Mutating a two-helix minibinder against a Berkiella HPt domain

The target was an HPt (histidine phosphotransfer) domain-containing protein from Berkiella, or possibly one domain of it. The binder had 63 residues.

Target sequence: MGSSVVSPNINTQLLNDFQVAFQKDLGELIELYLIDARKKFSNLLSALEAKNLENFTGAARELRRRSIDVGAISFSHSCLALEISTQEMRLEHLKKIVFQLEIQFNEVEEELLHIKAAHVAKIKKPF

Starting binder: SRRRRERARILVSAFLWLSEFKLRRALREASKGPGPEGERIIRRAIRSVPRLFRRVLERIAAD

Predicted structure:
Amino acid sequence: MGSSVVSPNINTQLLNDFQVAFQKDLGELIELYLIDARKKFSNLLSALEAKNLENFTGAARELRRRSIDVGAISFSHSCLALEISTQEMRLEHLKKIVFQLEIQFNEVEEELLHIKAAHVAKIKKPF
Amino acid sequence: SRRRRERARILVSAFLWLSEFKLRRALREASKGPGPEGERIIRRAIRSVPRLFRRVLERIAAD
């Protein structure tokens, strides 16, 4: 009956390192990532609409790199799969993969927002 | 080890990204107001970066 659940999409070891190193700034790093990730999803869709595979691959690569920067390692592997898929995939298939990736991102976002809220509460309790 | 180096690389990467964001935001905000207020905004942002970096280095060394 534990009330604390380990985040399945966020690497626990990296999370601890981030909490210790960034302290108050961890919440800002999480917010930065979430805003940037949403922009990258918009960029992915715009690139497909423009049939610009170079911009599409670049956006997928940046999303992968920044997901690592917040410890979302499993999600970053999904981003790599998308990045690689541009080599041989039709545009309609890429759209489906982006949609599925966005669904996975919603889980990551919920976990990161929970981590942010718990971290703020911890900082406010001096012990 | 390879795992330890990767952790260090990730921590530094996150530090650089957040620091760049903070500095760019400070530059944008400083450009909107009078010179003395703009200088205070930039100075505060610049001072925060070395403190954050020191904590990142300490965390890497403590591993």

The site was mostly helical, with a hydrophobic patch formed by the target's Leu14, Phe18, Phe22, Leu29, Leu32, Tyr33 and Ile68, bordered by the acidic Asp17, Asp25, Glu28, Asp36 and Asp69. The binder laid its first helix along this patch, while its second helix reached the target's Asp17 and Val20 through Gln23. All structures and binding effects here were computed rather than measured, and may be mistaken. Each candidate was made from the current lead, initially the starting binder, and compared with it.

1. S13I, R55K and R59W together were predicted to impair binding severely. In the lead, Ser13 hydrogen-bonded to the target's Asp69, Arg55 lay against its Ala21 and Gln23, and Arg59 formed a salt bridge with its Asp17. Isoleucine and tryptophan cannot pair with these acids in the same way, but the candidate could not be placed reliably, so the cause stayed uncertain.

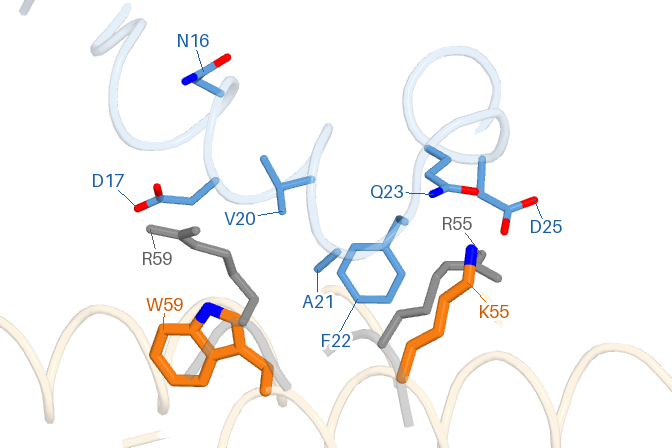
R55K and R59W near the target's Asp17, Ala21 and Gln23, with old side chains gray, new ones orange and target residues blue. These views use one predicted model apiece and draw its polar contacts as dashes; the text follows the consensus of the predictions, so the two can differ.

2. With W17M, L52F and R55K, predicted affinity fell sharply, and no dependable complex emerged. The binder's Trp17 had spanned the target's Leu29, Leu32, Tyr33, Asp36, Arg66 and Asp69, while Leu52 touched its Phe22. A thin, flexible methionine probably could not replace the broad indole, although the other mutations may have contributed.

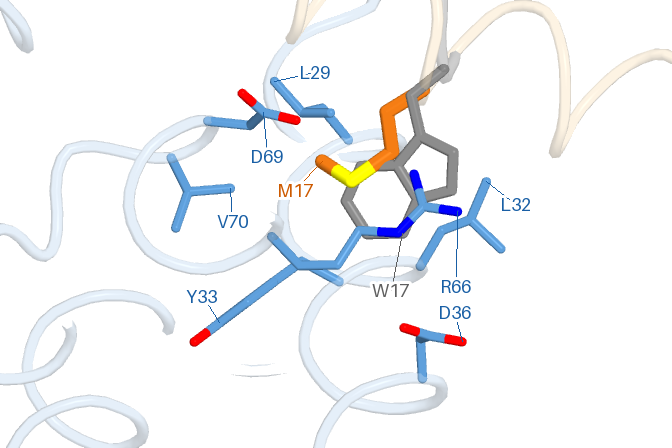
W17M beside the target's Leu29, Leu32, Tyr33 and Arg66.

3. F21L alone reduced predicted binding. The binder's Phe21 had rested against the target's Glu28 and Leu32, whereas leucine reached only Leu32. A flat ring may suit this edge of the patch better than a branched side chain.

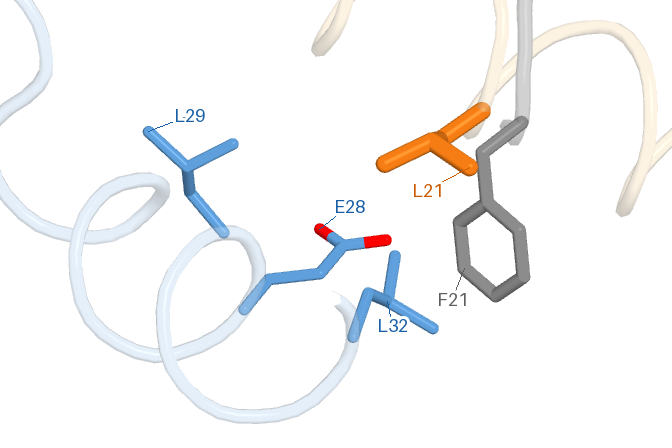
F21L with the target's Glu28, Leu29 and Leu32.

4. The candidate carrying I10M, F15L and L18H was expected to be a much weaker binder. Met10 lost touch with the target's Phe18, and Leu15 only grazed its Phe22. His18 hydrogen-bonded to the target's Glu28, but the salt bridge from the binder's Lys22 to that acid disappeared. Thinner hydrophobic cover and a polar ring beside the target's Phe22 and Leu29 were both plausible costs.

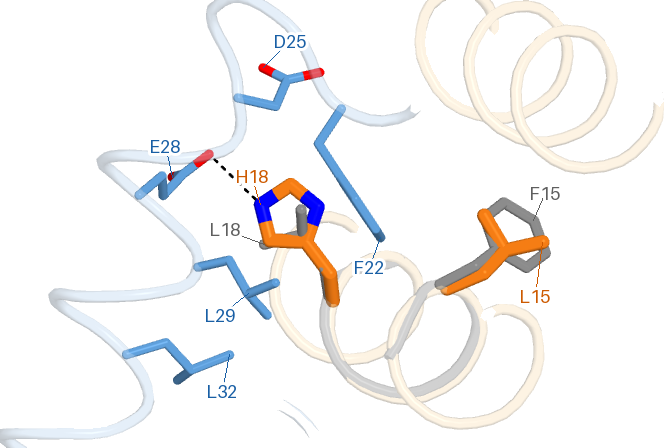
L18H and F15L near the target's Phe22, Glu28 and Leu29.

5. L11F, L18V and R59N were predicted to destabilize the complex greatly. Phe11 added a contact with the target's Ala21, but the shorter Val18 no longer reached its Asp25 or Glu28, and Asn59 gave up the salt bridge to its Asp17. Lost reach along the acidic border probably outweighed the added contact.

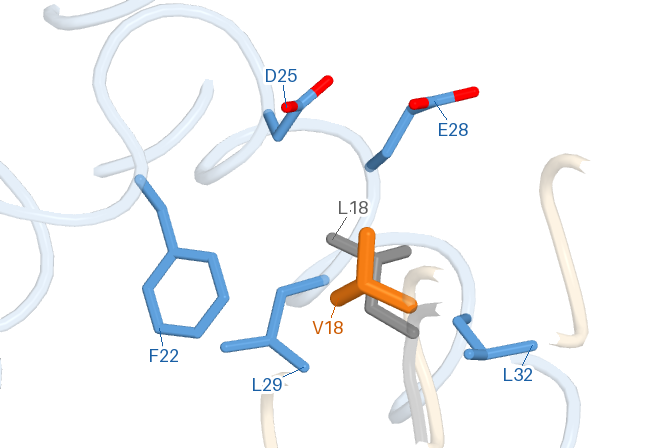
L18V among the target's Phe22, Asp25, Glu28 and Leu29.

6. Predicted affinity dropped steeply with L11I, K22M and R25V, and the binding mode became uncertain. In the lead, Lys22 paired with the target's Asp25 and Glu28, Arg25 also paired with Glu28, and Leu11 lay against the target's Asp17 and Phe18. Removing both positive charges may have hurt, as may introducing β-branched residues, which are less comfortable in helices.

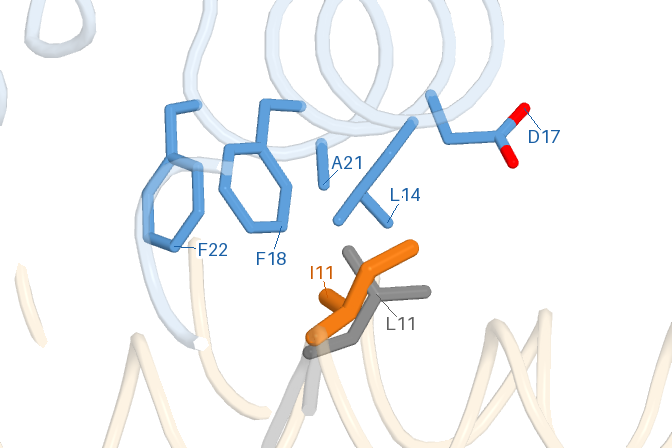
L11I beside the target's Asp17 and Phe18.

7. Combining I10F, S13D and W17V left predicted binding greatly reduced, with no trustworthy placement on the target. The binder's Ile10 had nestled among the target's Leu14, Phe18 and Ile68, where phenylalanine might be too bulky. Aspartate at 13 would put a negative charge by the target's Asp69, and valine would leave much of the tryptophan's footprint bare.

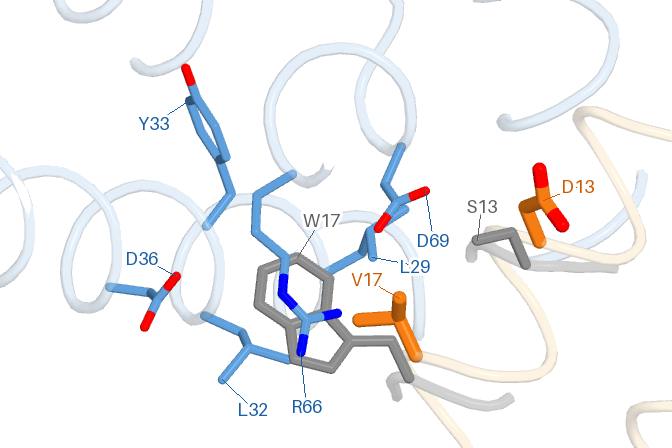
W17V and S13D near the target's Leu32, Tyr33, Arg66 and Asp69.

8. D63L was predicted to improve binding, and this candidate became the current lead. The binder's terminal Asp63 had made no lasting contact, and leucine only brushed the target's Asp17. Elsewhere, the binder's Arg7 gained contacts with the target's Gln13 and Leu14, and Arg55 hydrogen-bonded to the backbone of its Phe22. Removing a negative charge near an acidic surface may have mattered more than the leucine's own contact.

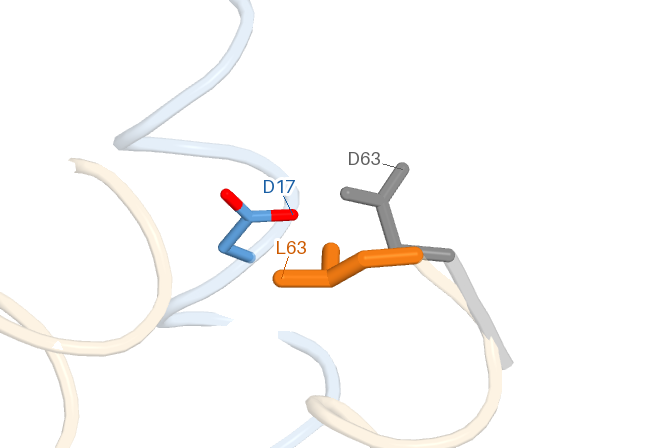
D63L and the target's Asp17.

9. V12R on its own caused a large fall in predicted affinity. Neither side chain at this first-helix position engaged the target steadily. The binder's Ala14 gained a contact with the target's Phe18, and Arg59 lost its packing against Asp17, but such small shifts did not explain the result. An effect on the arginine-rich binder's own fold was one possibility.

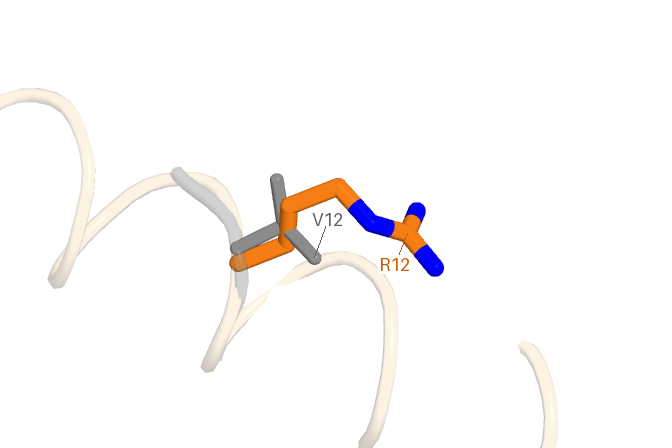
V12R, with no target residue close enough to draw.

10. L18F, R25K and E39R left predicted binding essentially unchanged, and none was kept. The binder's new Phe18 retained leucine's contacts with the target's Phe22, Glu28 and Leu29 and also reached Asp25, although Lys22 lost its salt bridge to that aspartate. Lys25 still paired with the target's Glu28, and position 39 stayed off the interface. A larger hydrophobe at 18 seemed tolerable in this combination.

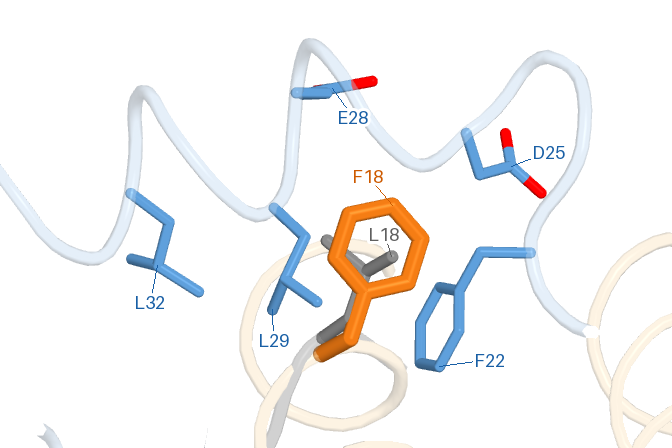
L18F among the target's Phe22, Asp25, Glu28 and Leu29.

11. S19A made no appreciable difference to predicted affinity, so the lead stood. Neither serine nor alanine at this first-helix position held a contact with the target, consistent with the hydroxyl being dispensable.

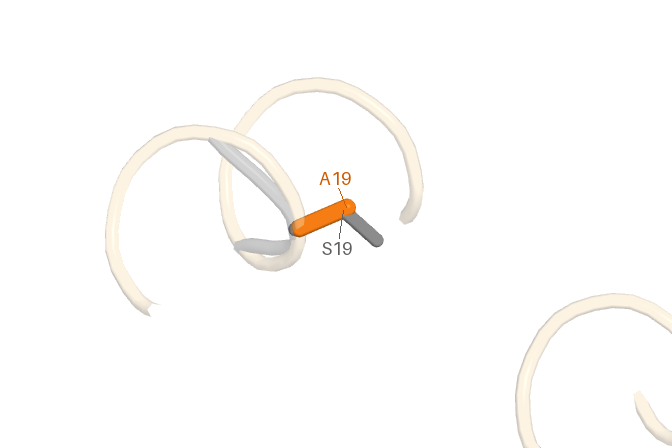
S19A, with no target residue near enough to show.

12. After R3E, predicted binding was about the same, and the mutation was not retained. Neither residue, near the binder's N-terminus, made a persistent target contact. Even a charge reversal was tolerated there, presumably because it lay clear of the target's acids.

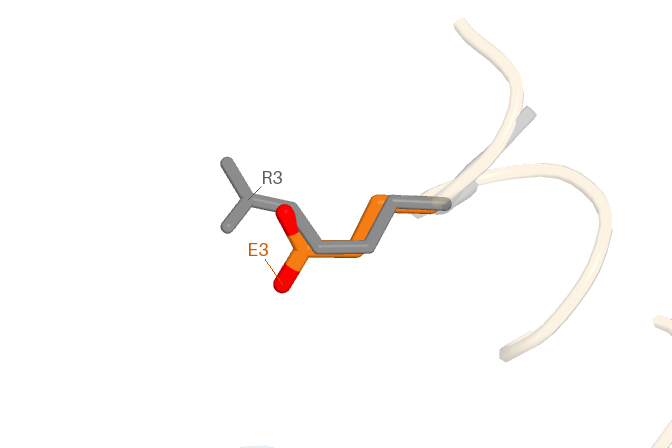
R3E, with no target residue within drawing range.

13. Predicted affinity rose with F21H, R25K and P50E, and all three passed into the new lead. His21 kept the contact with the target's Leu32 but not Glu28, Lys25 made no salt bridge to Glu28, and Glu50 stayed off the interface. The binder's Ala14 gained the target's Phe18, as it had in candidates that did not improve, so the contacts did not account for the gain. Replacing proline may have steadied the second helix, and histidine preserved a flat ring, but neither was tested alone.

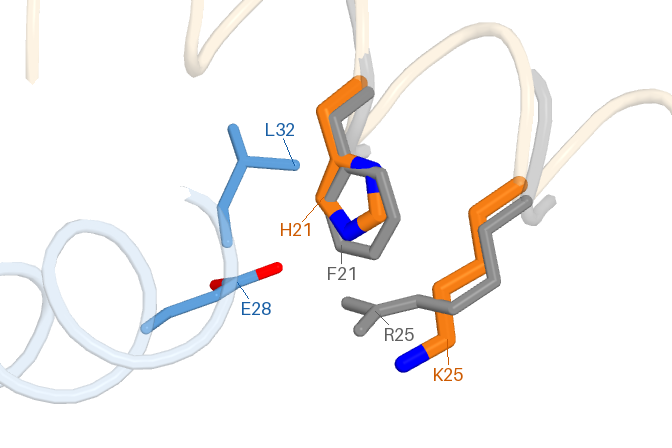
F21H and R25K with the target's Glu28 and Leu32.

14. K22R had little effect on predicted binding and was not carried forward. Arginine reproduced lysine's salt bridges to the target's Asp25 and Glu28, while the binder's Trp17 lost contact with the target's Leu29. Either long, positive side chain appeared to serve this acidic pair.

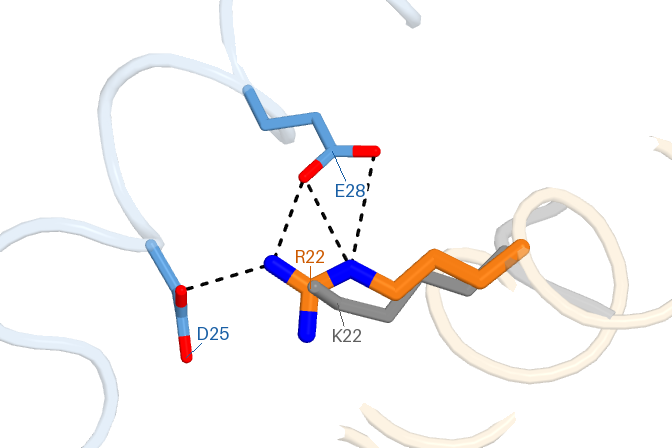
K22R facing the target's Asp25 and Glu28.

15. The R59H candidate was expected to bind about as well as the lead, which stayed in place. Histidine still lay against the target's Asp17, Val20 and Ala21, and exchanged the Asp17 salt bridge for a hydrogen bond; the binder's Arg55 lost its packing against Ala21. A polar partner that reached Asp17 seemed sufficient.

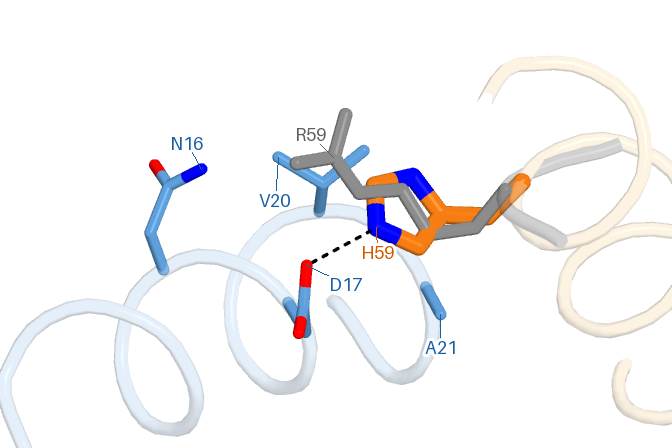
R59H beside the target's Asp17, Val20 and Ala21.

16. R3K, A14R and R55Q were predicted to weaken the complex markedly. Arg14 formed a salt bridge with the target's Asp69, but came close to its like-charged Arg66 and put a long, charged side chain against its Phe18, Phe22 and Leu29. The binder's Arg7 and Ile10 lost the target's Leu14 and Ile68, respectively, suggesting crowding. Gln55 gave up the lead's salt bridge to the target's Asp25 and hydrogen bond to its Phe22 backbone, while Lys3 lost only a faint contact with its Gln13.

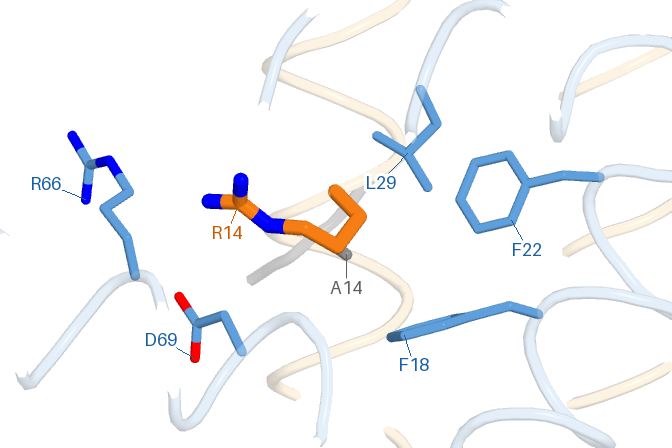
A14R among the target's Phe18, Phe22, Leu29, Arg66 and Asp69.

17. With R7H, W17V and R55T, predicted binding was far poorer. Val17 only skimmed the target's Leu29, Arg66 and Asp69, abandoning Leu32, Tyr33 and Asp36. His7 traded the salt bridge to the target's Asp17 for a hydrogen bond, and Thr55 kept only the hydrogen bond to its Ala21 backbone. New contacts, including a hydrogen bond from the binder's His21 to the target's Glu28, apparently could not compensate.

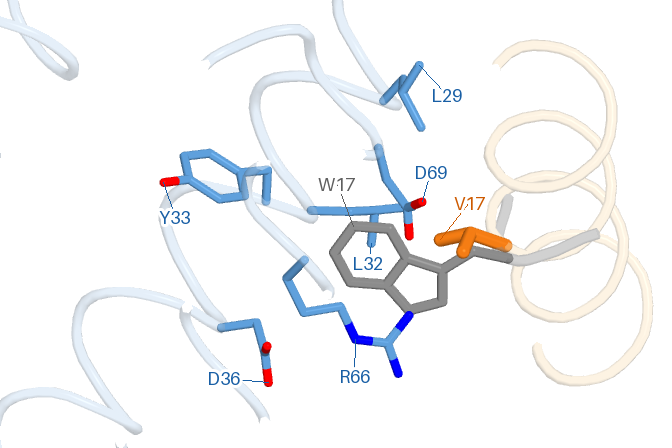
W17V near the target's Leu29, Leu32, Tyr33 and Arg66.

The best design was candidate 13, carrying F21H, R25K, P50E and D63L. It was expected to be a much stronger binder than the starting design, with a confidently modelled interface.

Final binder: SRRRRERARILVSAFLWLSEHKLRKALREASKGPGPEGERIIRRAIRSVERLFRRVLERIAAL

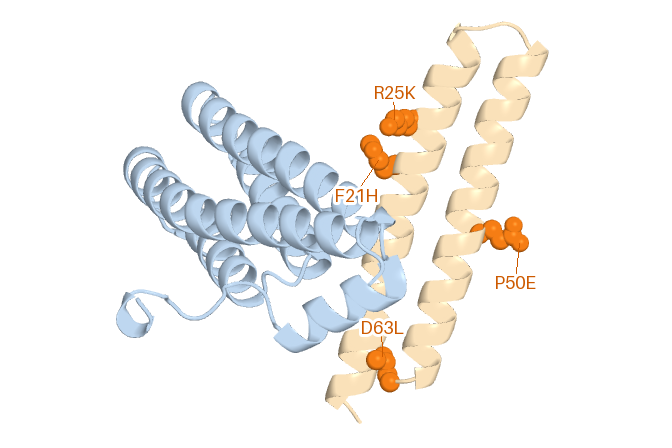
The final complex, with the target pale blue, the binder pale orange and side chains that differ from the start as orange spheres.

Against this target, the predictions favored a hydrophobic helix face edged with positive and polar groups. On the binder, that meant Ile10 and Leu11 over the target's Phe18, a small residue at 14, a broad tryptophan at 17, leucine or phenylalanine at 18, and Leu52 against the target's Phe22. Position 21 seemed to prefer a ring to leucine.

Around the edge, the predictions favored the binder's Ser13 for the target's Asp69, lysine or arginine at 22 for its Asp25 and Glu28, and Arg7 with arginine or histidine at 59 for its Asp17. Arg55 engaged both the target's backbone and Asp25, whereas a salt bridge from binder position 25 appeared dispensable.

The predictions argued against arginine at binder position 12, and preferred leucine to aspartate at 63. They also disfavored shrinking Trp17, enlarging Ala14, replacing Arg55, or putting valine or histidine at 18, though those mutations always came with others and their individual costs remained inferences.